Antibody Fv variants against a bacterial isomerase

The target is bacterial 5-carboxymethyl-2-hydroxymuconate isomerase: MPHLVIDYADSLAPSLDMDAIMDDLHAAAMQSGLFKETDIKVRAESWRHWRLAGNQAPLAHKHGFVNLHCHQLEGRSDDNKSRLADILMEALKPHCEAAREVSVEIVEITRATYRKHKA

The starting Fv is: VH: QVQLVQSGAEVKKPGASVKVSCKASGYKFRYYPINWVRQATGQGLEWMGWMLPLLNKEGYAQKFQGRVTMTRNTSISTAYMELSSLRSEDTAVYYCARQKPTGGPGDLSGMDVWGQGTTVTVSS VL: QSVLTQPPSVSAAPGQKVTISCSGSSSNIGSLYVYWYQQLPGTAPKLLIYSNNKRPSGIPDRFSGSKSGTSATLGITGLQTGDEADYYCGTSESSLSYDQVFGGGTKLTVL

Here is the predicted structure of the unmutated complex.
């Protein structure tokens, strides 16, 4: 743990440098001090079908969404999770100027039900 | 192996500016906050500010707000501190120090690697 | 004036034990990690204790840290003349800040 999972509107793909985004999110997770480098996983997937604001027209030159879920083990304080969300948003948002909506969520995993095999 | 190497001593006149460099080696520069701390002769440690190399963000002690600028160049793993409108009371040794995160901003582990210090003398 | 209060000086003979106190508040020492630094004459500070009571590699176990309530304590046993130095406690300013706070420092003299 953790898993940094990026979901985004496929129409944003030409404006997103996903390799740079993933590098910056990895570095942000390291700066948080919460995780070992070898435990950080980052992945991204586009969504061909999506809807924002009940199909309202894009505002200015912005459209679509970029969402980041940070899955982590339970047991951290709300203050630590809030700061982690801030660090991740600050690393993510500059890449996403074309997006109408950018969001970050911290998602806790129950320790008792987590299993990992690592080679 | 992990080290911070600072620029050499400076002698300045009142009203001038000084820019001290701090080059990191042996670790990933973007992973750690950098702090600047100064110490006048016979005095305690005085915290000046922090710098987040990844995000290019900084925060300054209120005493120095408006006179200090902290920057970095990530391509050469170097942090900088510039202090302007120098006065005789700015005569001190200036240190950079790396801080190890342990859980976020408020849970930092202290400054585990220090530069050798840069003596700045302000005299007429 | 420092938010973290330390005695200005302490002294003890070689081989003895000394403690150095650091008094703060519920918002710093009471809720955040405490660090201790040793500064030998003419040198940069060195991290001595982190996360309240942990030692970096290379720091002998005769240095110890603890905290209770809003006060932290550095303990040094088996005192040596080479321990003569200034000692500083530190914390972050709050749980929401990268800002740092140092104590005023304590000069240890080994008689």
């Amino acid at each position: 743990m953790p898993h940094l999972v990026i979901d985004y509107a496929d129409s944003l793909a030409p404006s997103l440098d996903m390799d740079a985004i993933m590098d910056d999110l990895h570095a942000a997770a390291m700066q948080s001090g919460l995780f070992k480098e070898t435990d950080i996983k980052v992945r991204a997937e586009s969504w061909r079908h999506w809807r924002l604001a009940g199909n309202q027209a894009p505002l200015a030159h912005k459209h679509g969404f970029v969402n980041l879920h940070c899955h982590q083990l339970e047991g951290r304080s709300d203050d630590n999770k809030s700061r982690l969300a801030d660090i991740l948003m600050e690393a993510l948002k500059p890449h996403c100027e074309a997006a109408r909506e950018v969001s970050v969520e911290i998602v806790e995993i129950t320790r008792a039900t987590y299993r990992k095999h690592k080679a | 192996q992990v080290q911070l190497v600072q620029s050499g001593a400076e002698v300045k006149k009142p009203g001038a500016s000084v820019k001290v460099s701090c080059k990191a080696s042996g670790y990933k520069f973007r992973y750690y906050p950098i702090n600047w701390v100064r110490q006048a002769t016979g005095q305690g440690l005085e915290w000046m500010g922090w710098m987040l190399p990844l995000l290019n963000k900084e925060g300054y002690a209120q005493k120095f707000q408006g006179r200090v600028t902290m920057t970095r160049n990530t391509s050469i793993s170097t942090a900088y501190m510039e202090l302007s409108s120098l006065r005789s009371e700015d005569t001190a040794v200036y240190y950079c120090a790396r801080q190890k995160p342990t859980g976020g901003p408020g849970d930092l582990s202290g400054m585990d690697v220090w530069g050798q210090g840069t003596t700045v003398t302000v005299s007429s | 004036q420092s938010v973290l209060t330390q005695p200005p000086s302490v002294s003890a003979a070689p081989g003895q034990k000394v403690t150095i106190s650091c008094s703060g508040s519920s918002s710093n020492i009471g809720s955040l990690y405490v660090y201790w630094y040793q500064q030998l004459p003419g040198t940069a500070p060195k991290l001595l204790i982190y996360s309240n009571n942990k030692r970096p590699s290379g720091i002998p176990d005769r240095f110890s840290g603890s905290k209770s309530g809003t006060s932290a304590t550095l303990g040094i046993t088996g005192l040596q003349t080479g321990d003569e130095a200034d000692y500083y406690c530190g914390t972050s300013e709050s749980s929401l800040s990268y800002d740092q706070v140092f104590g005023g420092g304590t000069k240890l003299t080994v008689l």

The site is a mostly helical surface formed by two stretches of the target. On the first, VH R30 makes a salt bridge with target D24, and VH Y31 lies against target H26, A27, M30 and E37. Nearby, VH L52 meets target Q31 and VH L54 covers target A27 and A28. On the second, VH L55 rests on target E90 and A91, VH K57 pairs with the charge of E90, and VL S95 and L96 reach the region of target D79 and R83.

Numbering is sequential along each chain and follows no antibody scheme. Antibody residues carry VH or VL, and each candidate is compared with the template, the best design up to that point. All structures and outcomes here are computed predictions, and none has been checked by experiment.

1. VH P105D, in CDR-H3, ranks about the same as the template. The proline has no stable contact, and the aspartate only grazes target R76. VH P101 settles against target G33, while VL S95 loses its hydrogen bonds to target D79 and R83. These changes may offset each other, and the template stays as it is.

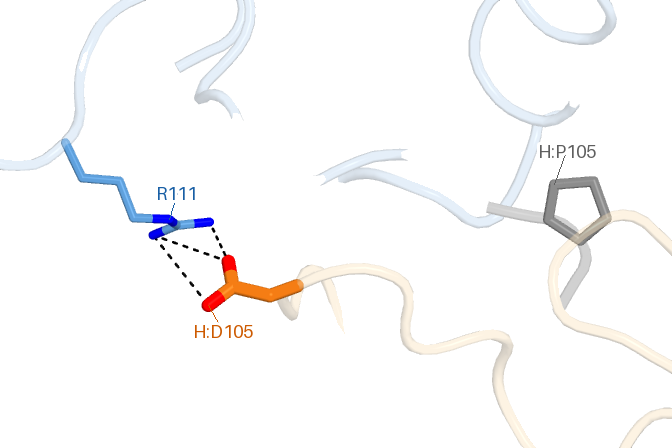
VH P105D is shown with target R111, the old binder overlaid on the new pose, with the old side chain in gray, the new one in orange and the target residue in blue. Each close-up shows one of several predicted models, with close polar atoms joined by dashes; the text follows the consensus of the predictions, so the two can differ.

2. With VH G103R, the predicted effect is negative. The glycine lightly touches target loop residues G33 and L34, whereas the arginine variant cannot be placed reliably, so its contacts are unknown. There may be too little room for a long side chain so near this loop. Glycine stays.

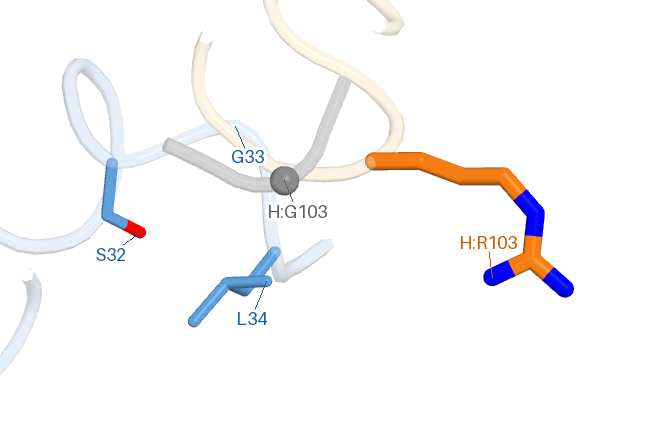
VH G103R is shown with target S32, G33 and L34.

3. VH P101R leaves the ranking essentially unchanged. Where proline brushes target G33, arginine leans on target M30, and the Fv shifts. VH Y31 gains a hydrogen bond to target D24 but leaves M30 and E37, and VL S95 loses its bond to target D79. This looks like an even trade of contacts, and the mutation is not kept.

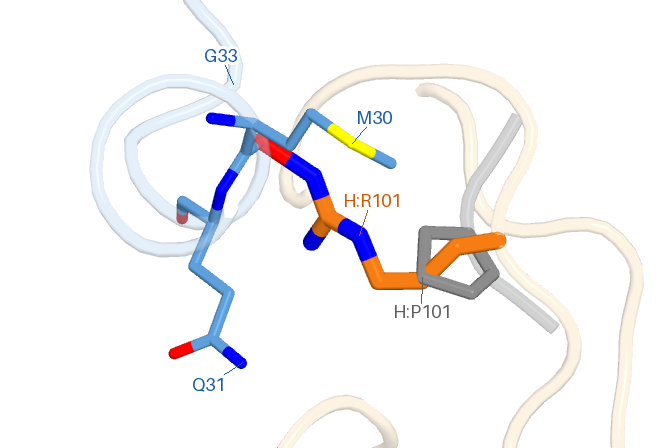
VH P101R is shown with target M30, Q31 and G33, the old binder overlaid on the new pose.

4. VL Y98N, in CDR-L3, is predicted to bind more weakly. The tyrosine makes only glancing contact with target Q31 and I87, yet the asparagine variant has no dependable pose. Such light contacts do not explain the loss, though the ring may fill space or support neighbouring loops. The template keeps tyrosine.

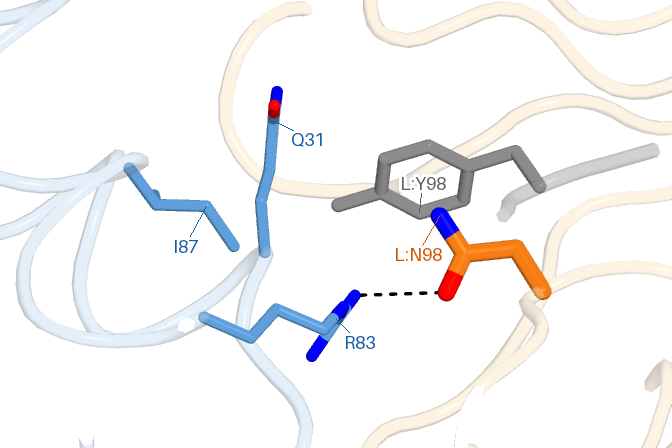
VL Y98N is shown with target Q31, R83 and I87.

5. VH G104W ranks worse. The glycine has no persistent partner on the target, and with tryptophan the placement of the Fv becomes uncertain. A bulky, rigid indole may be hard to accommodate in this part of CDR-H3. The mutation is dropped.

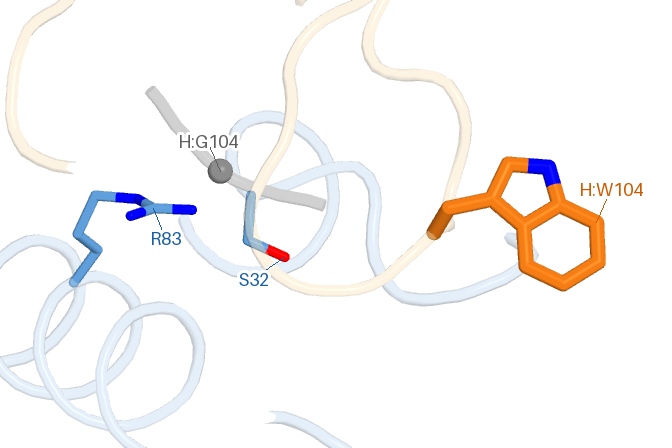
VH G104W is shown with target S32 and R83, the variant overlaid on the earlier pose.

6. Together, VH L54V and VH G103W give a predicted loss. In the template, the leucine covers target A27 and A28 and the glycine skims target G33 and L34; the candidate yields no reliable pose to compare. Valine might fall short of the alanines, and tryptophan might crowd the loop, as suspected for arginine in candidate 2. The two effects cannot be separated, and neither mutation is kept.

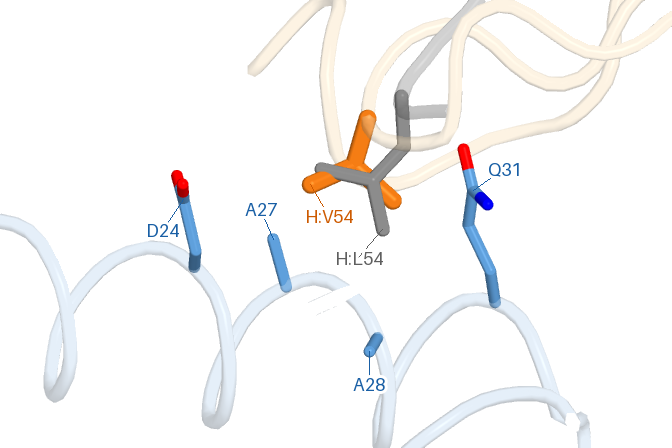
VH L54V is shown with target D24, A27, A28 and Q31.

7. VH L52N, in CDR-H2, is predicted to bind more tightly. Leucine simply rests against target Q31, whereas asparagine hydrogen-bonds to it. An amide can both donate and accept hydrogen bonds, which probably makes it a better partner for glutamine. The Fv also shifts: VH Y31 leaves target M30 and E37 for D23 and D24, bonding to the latter, and VH L55 loses contact with target A91. This candidate becomes the template.

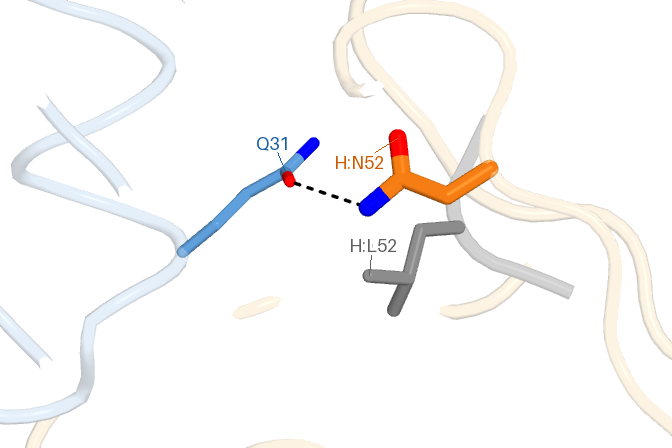
VH L52N is shown with target Q31.

8. At the same position, VH N52T ranks worse. Threonine still contacts target Q31, but the hydrogen bond is gone. The pose moves again, taking VH Y31 away from target D23 and D24 and toward H26 and M30. Taken with leucine, this suggests that polarity alone is insufficient and that the reach and geometry of the amide matter. Asparagine stays.

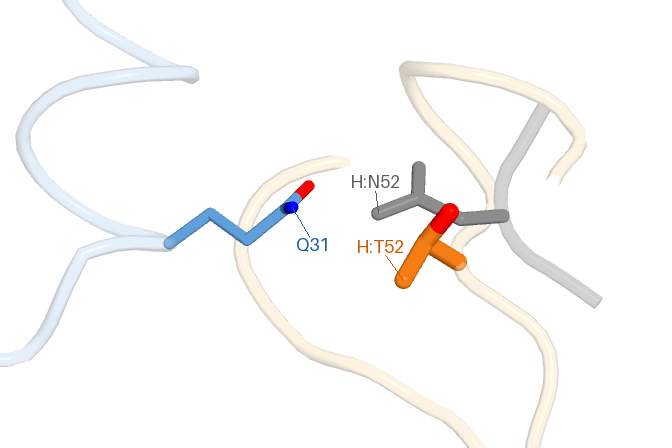
VH N52T is shown with target Q31.

9. VH L55N has a negative predicted effect. In the template, leucine lies against target I87 and E90; asparagine replaces that packing with a hydrogen bond to E90. VH K28 gains a salt bridge with target D23, while VH Y31 again exchanges target D23 and D24 for H26 and M30. The new polar contacts, which compete with water, apparently fail to repay what is lost. Leucine is retained.

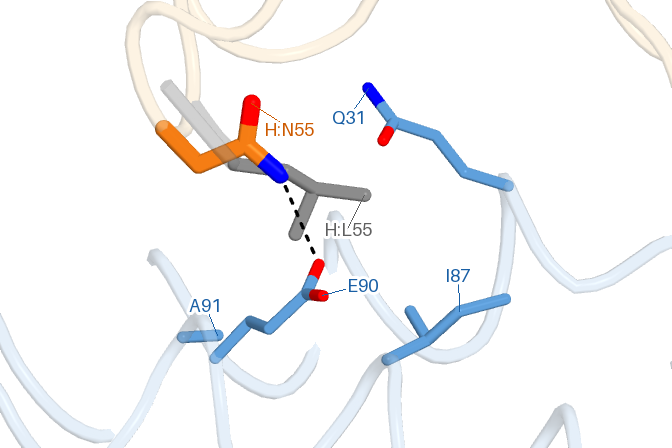
VH L55N is shown with target Q31, I87, E90 and A91.

10. VH D107G brings a predicted gain. The aspartate has no lasting target contact, while glycine comes just within reach of target M30, Q31, S32 and G33. These contacts are light, so the benefit may come from removing a charge or from letting a more flexible CDR-H3 approach the surface. The mutation joins VH L52N in the template.

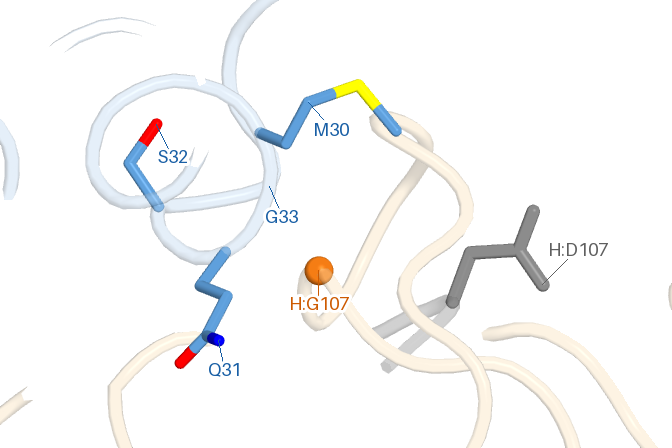
VH D107G is shown with target M30, Q31, S32 and G33, the old binder overlaid on the new pose.

11. VH P101F ranks better. Proline already contacts target M30 in this template, and phenylalanine extends across both M30 and Q31. VH L55 regains target A91, and VH G104 forms a main-chain hydrogen bond with the backbone of target G33. Aromatic rings sit well against methionine, which may explain the contrast with arginine in candidate 3, although that was tried on a different template. Phenylalanine is carried forward.

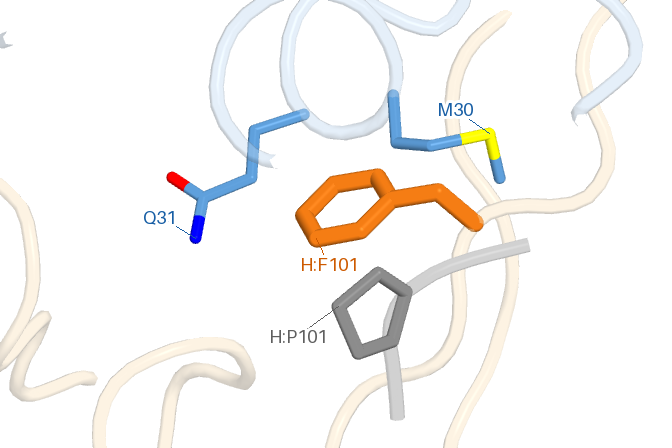
VH P101F is shown with target M30 and Q31.

12. For VH R30N, in CDR-H1, the prediction is weaker binding. Arginine forms a salt bridge with target D24, while the shorter, neutral asparagine finds no regular partner. VL Y98 gains a hydrogen bond to target Q31, but this seems too little to replace the charge pair. The template keeps arginine.

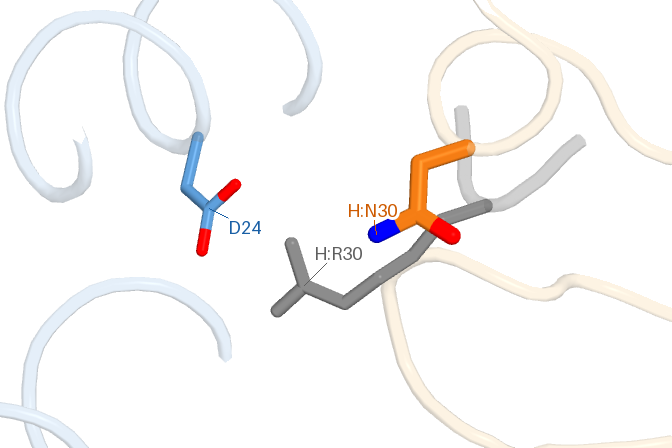
VH R30N is shown with target D24.

13. VH Y32S and VH G104E come together, and their predicted effect is positive. Serine gives up the tyrosine's faint contact with target Q31. Glutamate lies against target K36, replacing the glycine's backbone bond to target G33. Alongside it, VH G103 makes a backbone-to-backbone hydrogen bond with target E37, and VH P105 settles on target F35 and K36. Meanwhile VH L55 loses target A91, and VL L96 loses target D79 and N80. A flexible acid near lysine plausibly fits where tryptophan did not, but no salt bridge is seen and neither mutation can be credited alone. Both enter the template.

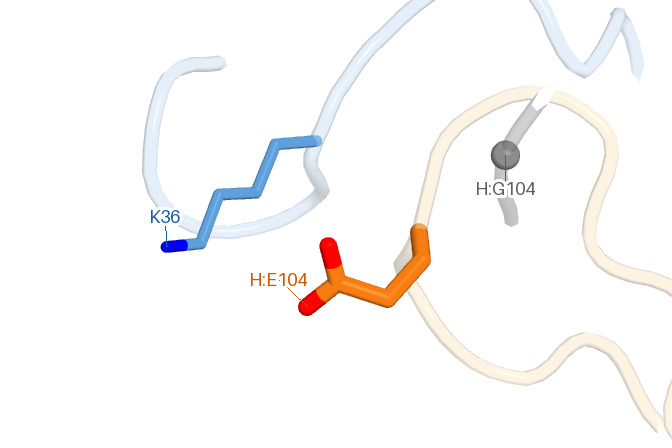
VH G104E is shown with target K36, the old binder overlaid on the new pose.

14. VH P33I is predicted to bind more tightly. Proline grazes target Q31, and isoleucine has no consistent target contact. VL L96 recovers its contact with target D79, while VH Y31 loses a backbone hydrogen bond to target Q31. The contacts do not readily explain the result; replacing proline may change how CDR-H1 sits within the Fv. The mutation is kept.

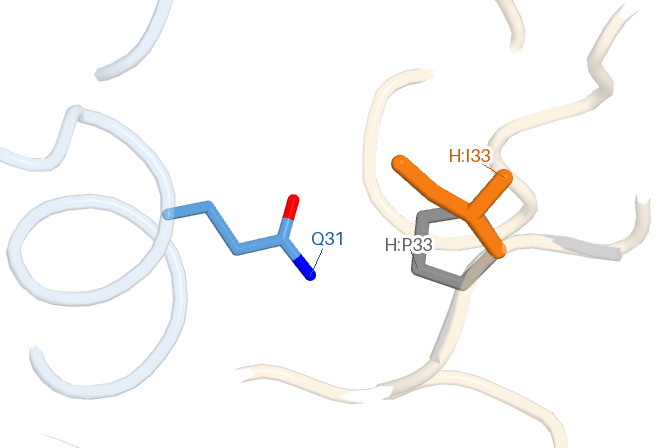
VH P33I is shown with target Q31.

Candidate 14 is the best design overall. It carries VH Y32S, P33I, L52N, P101F, G104E and D107G, with VL unchanged. It ranks far better than the start, and its interface is predicted with confidence.

Its sequence is: VH: QVQLVQSGAEVKKPGASVKVSCKASGYKFRYSIINWVRQATGQGLEWMGWMNPLLNKEGYAQKFQGRVTMTRNTSISTAYMELSSLRSEDTAVYYCARQKFTGEPGGLSGMDVWGQGTTVTVSS VL: QSVLTQPPSVSAAPGQKVTISCSGSSSNIGSLYVYWYQQLPGTAPKLLIYSNNKRPSGIPDRFSGSKSGTSATLGITGLQTGDEADYYCGTSESSLSYDQVFGGGTKLTVL

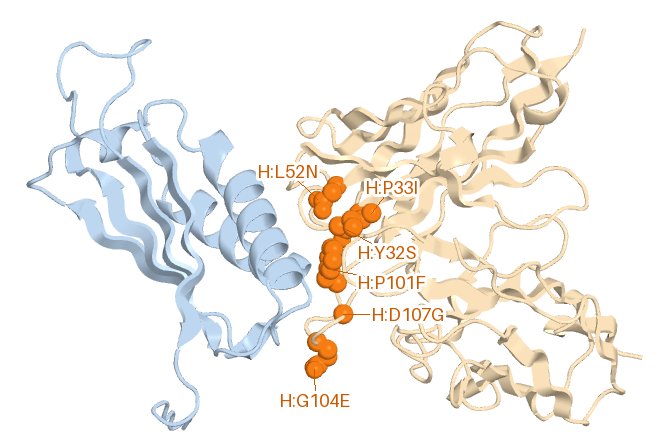
The whole final complex is shown with the target in pale blue, the Fv in pale orange and the side chains that differ from the start as orange spheres.

On the target helix bearing D24 and Q31, the predictions favor closely matched chemistry. They prefer the long, positive side chain of VH R30 opposite target D24, the amide of VH N52 bonded to target Q31, and the aromatic ring of VH F101 over target M30 and Q31. VH Y31 also bonds to target D24, and VH L54 covers target A27, A28 and A91, though neither position is varied alone. On the second stretch, the predictions favor nonpolar VH L55 against target I87 and E90. VH K57 also rests on target E90, VL L96 contacts target D79, N80 and R83, and VL Y98 bonds to the backbone of target Q31.

Along target G33 to E37, the favored CDR-H3 relies heavily on its main chain. VH G103 and G106 bond to the target backbone, VH P105 lies on target F35 and K36, and glycine is preferred to aspartate at VH 107. Isoleucine is preferred to proline at VH 33, probably for indirect reasons, while VH S32 and E104 are supported only as a pair. The predictions argue against arginine, and probably other large residues, at VH 103, against tryptophan at VH 104, and against leucine or threonine at VH 52. They also disfavor asparagine in place of VH R30, VH L55 or VL Y98, even where a new hydrogen bond appears.